An isoleucine at the end of a helix, offering a hydrophobic surface just beyond several charged residues, marked the site on this target, a Trm112 family protein from Dadabacteria bacterium. The structures were modeled, so every binding effect here is a prediction rather than a measurement.

Target sequence: MIDKELLEILVCPETGEPLEEAGREIIDRLNELVEIGTLVDRSGERVSEKIEGGLICRGGKYLYPVRENIPILLIENSIPAA

Starting antibody Fv: VH: EVQLVESGGGLIQPGGSLRLSCAASGLNLKGPAISWVRQAPGKGLEWVSVIGRYIEFLYADSVKGRFTISRDNSKNTLYLQMNSLRAEDTAVYYCARFKKYEHSWGQGTLVTVSS VL: DIQMTQSPSSLSASVGDRVTITCQASQDVQLVINWYQQKPGKAPKLLIYDASKKQTGVPSRFSGSGSGTDFTFTISSLQPEDIATYYCQQHNQYVFTFGQGTRLEIK

Numbering runs sequentially along each chain, not by an antibody scheme. That isoleucine was target Ile36. Initially, the heavy chain met its helix, while the light chain touched both the helix and the following loop.

## Candidate 1

Mutating heavy-chain Arg53 to Lys, heavy-chain Tyr54 to Arg and light-chain Tyr94 to Phe reduced predicted binding. Arg53 had formed a salt bridge with target Glu35, Tyr54 had touched target Asp28, and Tyr94 had hydrogen-bonded to target Glu32. No reliable pose emerged to show which contacts survived.

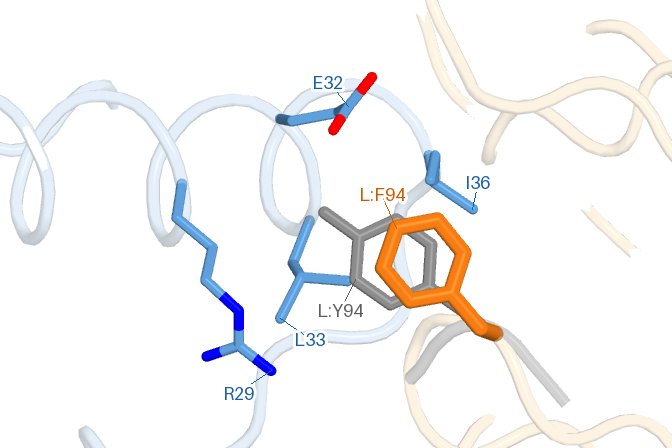
Light-chain Tyr94 to Phe, overlaid on the earlier pose, with the old side chain gray, the new one orange and target Arg29, Glu32, Leu33 and Ile36 blue. Each close-up shows one of several predicted models, with close polar atoms joined by dashes; the text follows the consensus of the predictions, so the two can differ.

## Candidate 2

Heavy-chain Gly52 to Phe was inferior by the score. The glycine had only grazed target Glu32. The variant's placement was uncertain, but a ring may not have fitted where there had been no side chain.

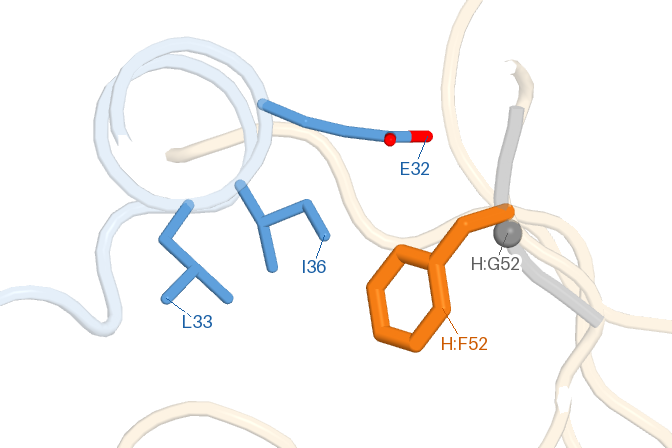
Heavy-chain Gly52 to Phe near target Glu32, Leu33 and Ile36.

## Candidate 3

With heavy-chain Ala33 to Leu, heavy-chain Phe98 to Leu and light-chain Leu31 to Ala, predicted affinity was lower. Both heavy-chain residues had brushed target Ile36, and Leu31 had brushed target Arg46. These faint contacts did not explain the loss, and the new pose was unresolved.

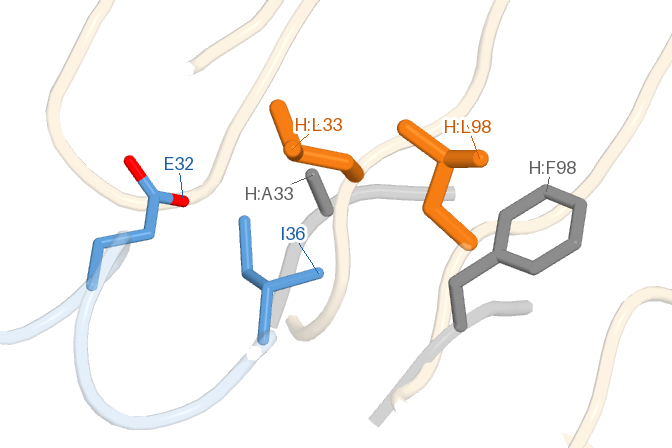
Heavy-chain Ala33 to Leu and Phe98 to Leu beside target Glu32 and Ile36.

## Candidate 4

Heavy-chain Pro32 to Phe, heavy-chain Phe98 to Lys and light-chain His91 to Tyr were together predicted to weaken binding. Pro32 had rested against target Glu35, and His91 against target Thr38. Larger rings may have crowded these spots, though no dependable pose confirmed it.

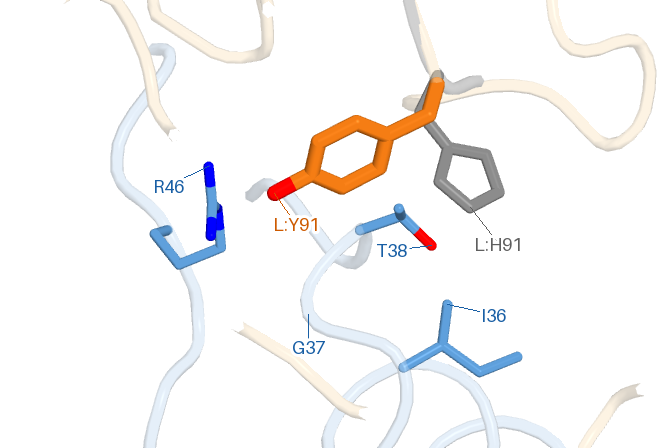
Light-chain His91 to Tyr, overlaid on the earlier pose, near target Ile36, Gly37, Thr38 and Arg46.

## Candidate 5

Predicted binding was reduced by heavy-chain Arg53 to Val with light-chain Val32 to Pro and His91 to Arg. Valine could not keep the salt bridge to target Glu35, and both light-chain positions had bordered target Thr38. The pose was uncertain, and no single mutation could be blamed.

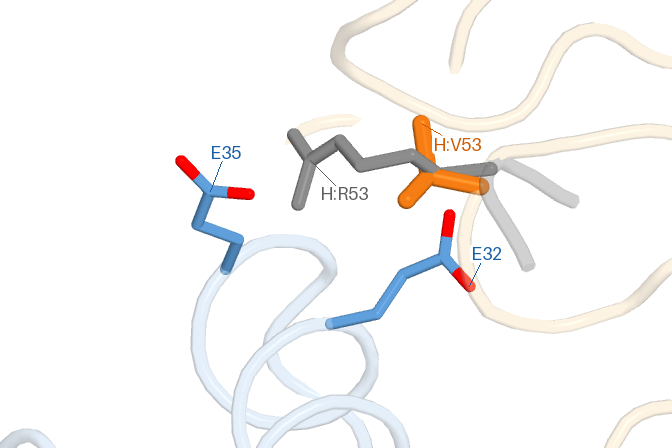
Heavy-chain Arg53 to Val, overlaid on the earlier pose, beside target Glu32 and Glu35.

## Candidate 6

Combining heavy-chain Pro32 to Glu, heavy-chain Tyr54 to Val and light-chain Tyr94 to Arg was inferior by the score. The antibody could not be placed reliably. Possibly the glutamate repelled target Glu35, or the tyrosines' packing along the target helix was missed.

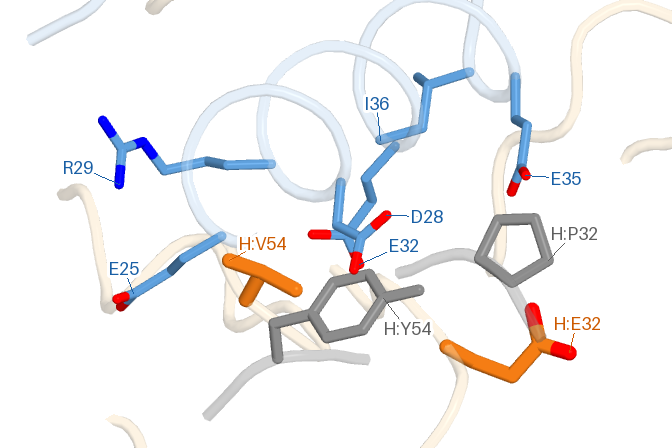
Heavy-chain Tyr54 to Val and Pro32 to Glu near target Asp28, Glu32 and Glu35.

## Candidate 7

Heavy-chain Lys100 to Asn, with light-chain Leu31 to Phe and Asn92 to Arg, greatly improved predicted binding. Asn100 kept the backbone hydrogen bond to target Ile36. Phe31 lay against target Val40 and Gly44, and Arg92 against target Pro80, where their predecessors had made little steady contact with the target.

The pose shifted, adding helix contacts for heavy-chain Arg53 and Tyr54 but costing light-chain Gln93 its hydrogen bond to target Thr38. Broader packing plausibly helped, though no mutation was isolated. All three entered the working design.

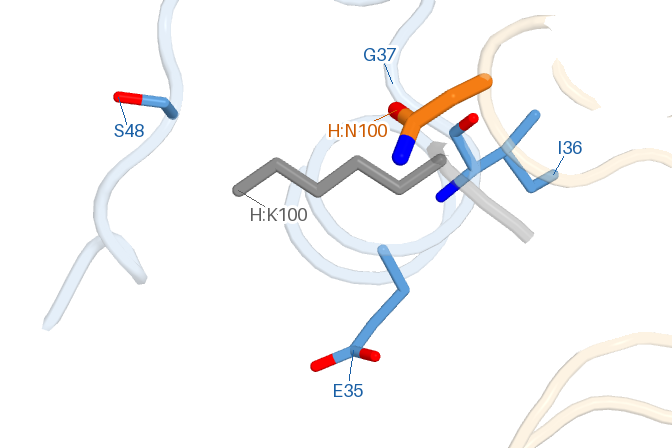
Heavy-chain Lys100 to Asn near target Glu35, Ile36 and Gly37.

## Candidate 8

Predicted affinity was far lower after heavy-chain Gly52 to Leu with light-chain Phe31 to Leu and Tyr94 to Lys. No trustworthy pose emerged. Losing the rings that had covered target Val40, Leu33 and Ile36 may have mattered, as may the bulk replacing glycine.

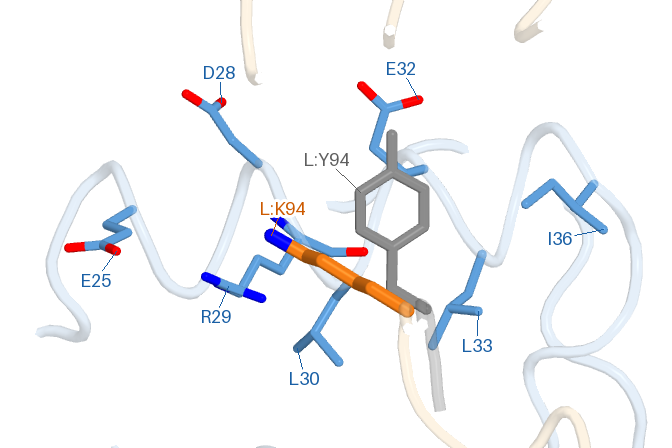
Light-chain Tyr94 to Lys, overlaid on the earlier pose, near target Glu32, Leu33 and Ile36.

## Candidate 9

Alone, light-chain Tyr94 to Leu was predicted to weaken binding sharply. Tyrosine had packed against target Glu32, Leu33 and Ile36, whereas leucine merely skimmed target Leu33 and Thr38. The antibody moved, gaining some heavy-chain packing but losing the salt bridge to target Glu35. The ring therefore seemed to anchor the pose.

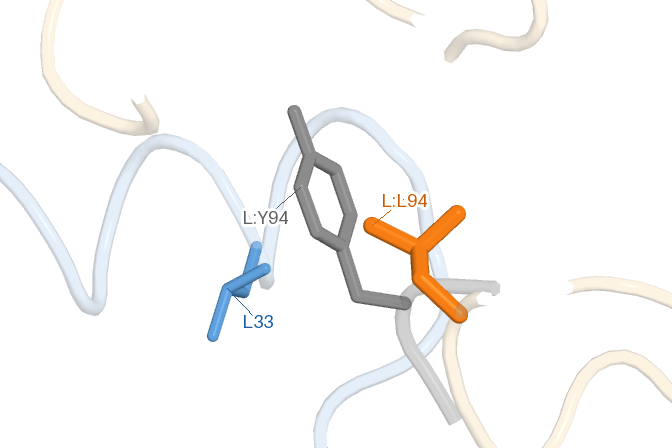
Light-chain Tyr94 to Leu beside target Leu33, with the old binder overlaid on the new pose.

## Candidate 10

Heavy-chain Glu56 to Trp, with light-chain Phe31 to Leu and Val32 to His, was far inferior by the score. Glu56 had held no stable contact in the working design, while Phe31 and Val32 had covered target Thr38, Val40 and Gly44. Disturbed loop packing was one possible cause, but the pose was unresolved.

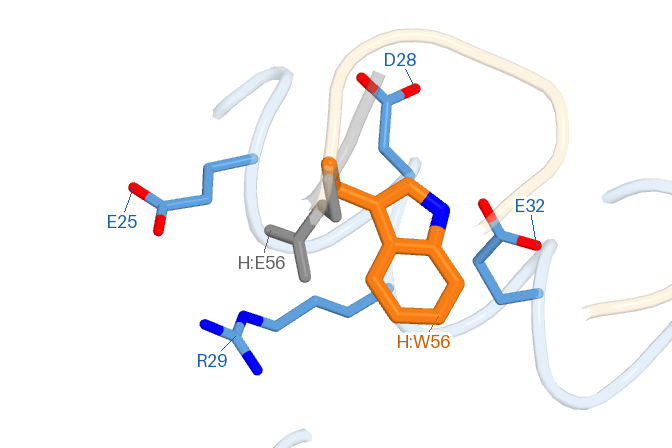
Heavy-chain Glu56 to Trp, overlaid on the earlier pose, near target Glu25, Asp28, Arg29 and Glu32.

## Candidate 11

Light-chain His91 to Thr gave higher predicted affinity and joined the working design. Threonine kept the backbone hydrogen bond with target Thr38 but gave up histidine's packing. Despite some other losses, heavy-chain Ala33 gained contact with target Glu32, heavy-chain Asn100 with target Thr38, and light-chain Phe96 with target Leu33. The smaller residue perhaps let its neighbors settle closer.

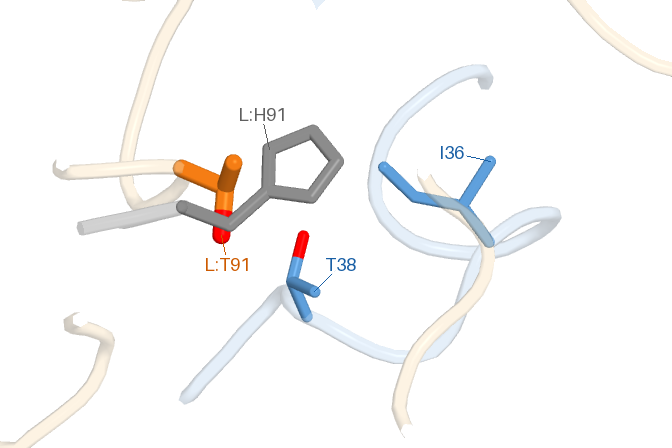
Light-chain His91 to Thr beside target Ile36 and Thr38.

## Candidate 12

Heavy-chain Asn100 to Gln, with light-chain Arg92 to Phe and Gln93 to Ile, was predicted to strengthen binding. Gln100 packed less but retained the backbone bond to target Ile36. Phe92 touched target Val40 as well as Pro80, Ile93 settled against target Pro80 and Ala82, and light-chain Gln27 gained a hydrogen bond to that alanine's backbone. Nonpolar side chains probably suited this nonpolar patch, although their contributions were not separated. All three mutations were carried forward.

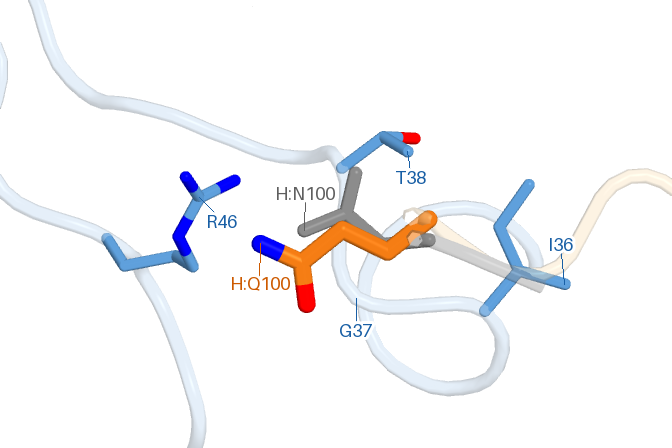
Heavy-chain Asn100 to Gln near target Ile36, Gly37 and Thr38.

## Candidate 13

Heavy-chain Leu58 to Lys greatly reduced predicted binding. Leucine had lain against target Arg29, while lysine found no lasting contact. Repulsion between like charges may have compounded the lost packing.

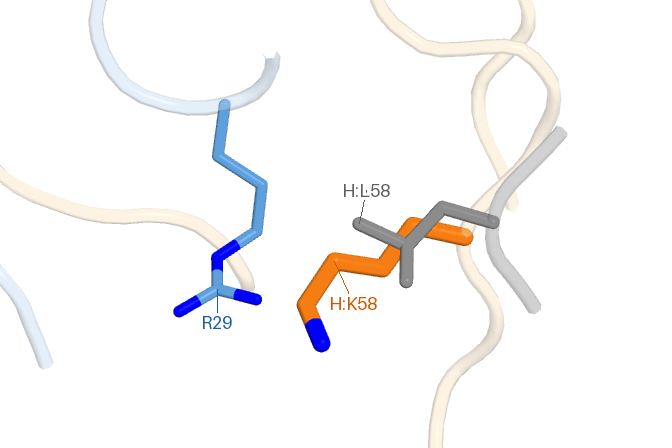
Heavy-chain Leu58 to Lys beside target Arg29.

## Candidate 14

Predicted affinity was lower with heavy-chain Tyr54 to Leu. Leucine preserved the contacts with target Asp28, Asn31 and Glu32 but missed target Lys50, suggesting that tyrosine's reach mattered.

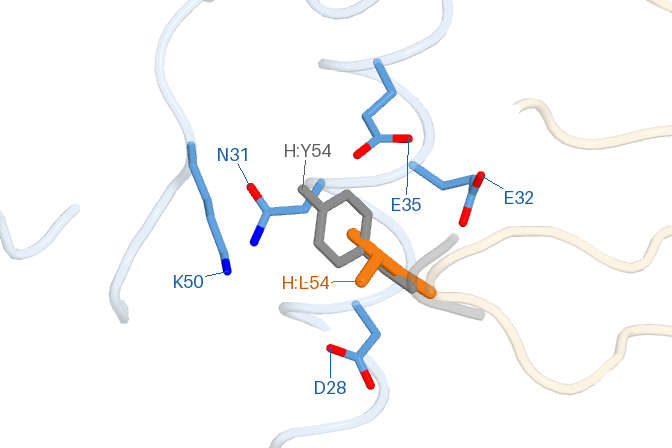
Heavy-chain Tyr54 to Leu among target Asp28, Asn31, Glu32 and Lys50.

## Candidate 15

Heavy-chain Arg53 to Lys left predicted binding essentially unchanged. Lysine kept both the salt bridge to target Glu35 and the backbone hydrogen bond to target Glu32, so either positive residue appeared to serve. The working design retained arginine.

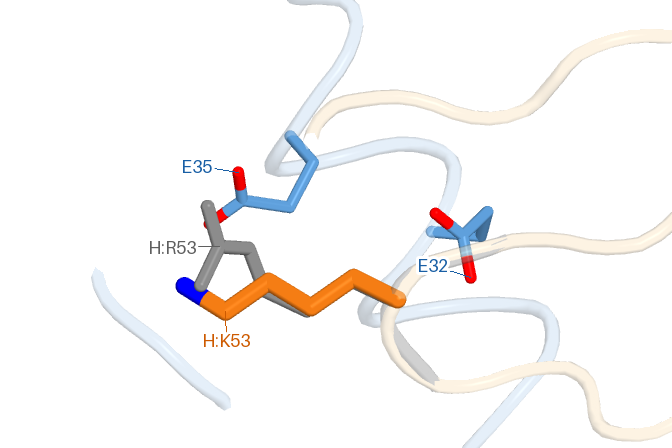
Heavy-chain Arg53 to Lys beside target Glu32 and Glu35.

## Candidate 16

Heavy-chain Leu58 to Thr was inferior by the score. Packing against target Arg29 dwindled to a glancing touch, probably because threonine was too short to replace leucine.

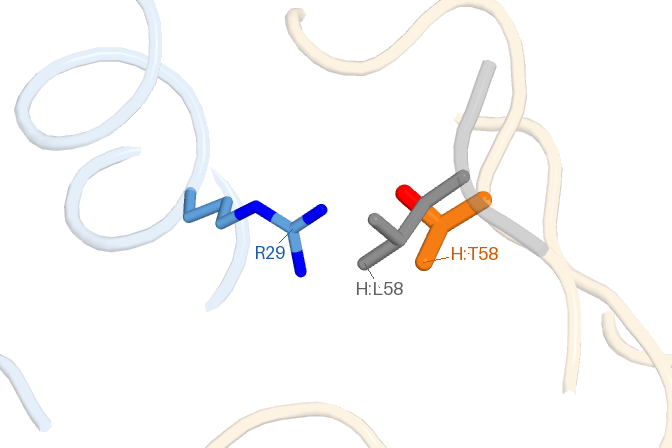
Heavy-chain Leu58 to Thr beside target Arg29.

## Candidate 17

Light-chain Phe92 to Tyr was superior by the score and was kept. Tyrosine stayed against target Pro80 but no longer packed against target Val40, so the contacts did not explain the gain.

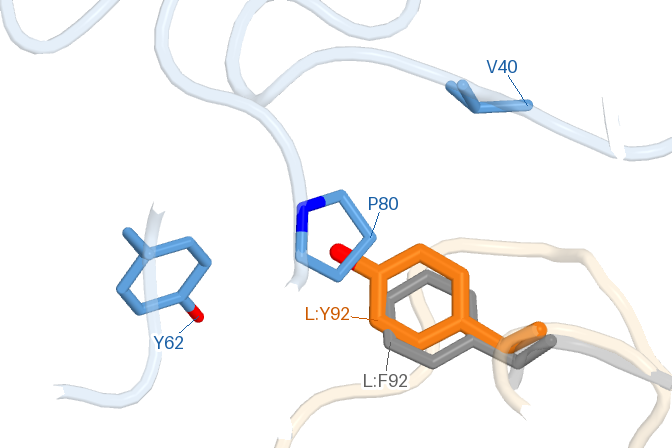
Light-chain Phe92 to Tyr near target Val40, Tyr62 and Pro80.

## What the predictions favored

Candidate 17 was the best overall, with a confidently modeled interface and far higher predicted affinity than the start. It differed by heavy-chain Gln100 and light-chain Phe31, Thr91, Tyr92 and Ile93.

Final design: VH: EVQLVESGGGLIQPGGSLRLSCAASGLNLKGPAISWVRQAPGKGLEWVSVIGRYIEFLYADSVKGRFTISRDNSKNTLYLQMNSLRAEDTAVYYCARFKQYEHSWGQGTLVTVSS VL: DIQMTQSPSSLSASVGDRVTITCQASQDVQFVINWYQQKPGKAPKLLIYDASKKQTGVPSRFSGSGSGTDFTFTISSLQPEDIATYYCQQTYIYVFTFGQGTRLEIK

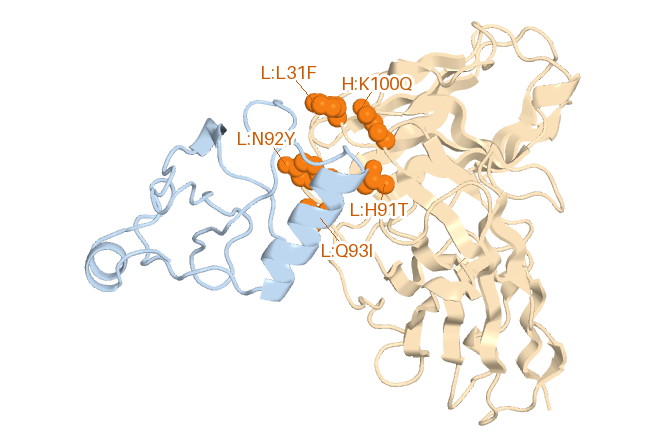
The final complex, with the target pale blue, the binder pale orange and side chains that differ from the start as orange spheres.

Along the target helix, the predictions favored tyrosines at light-chain 94 and heavy-chain 54, leucine at heavy-chain 58 against target Arg29, and a positive residue at heavy-chain 53 facing target Glu35. Heavy-chain 100 held target Ile36 through its backbone with every side chain tried.

Against the target loops, they favored a small threonine at light-chain 91 and tyrosine at light-chain 92. Light-chain Phe31 by target Val40 and light-chain Ile93 by target Pro80 supplied nonpolar packing, though each arrived with other mutations.

The predictions argued against replacing either helix-facing tyrosine with leucine, putting a positive or short polar residue at heavy-chain 58, or adding bulk at heavy-chain Gly52.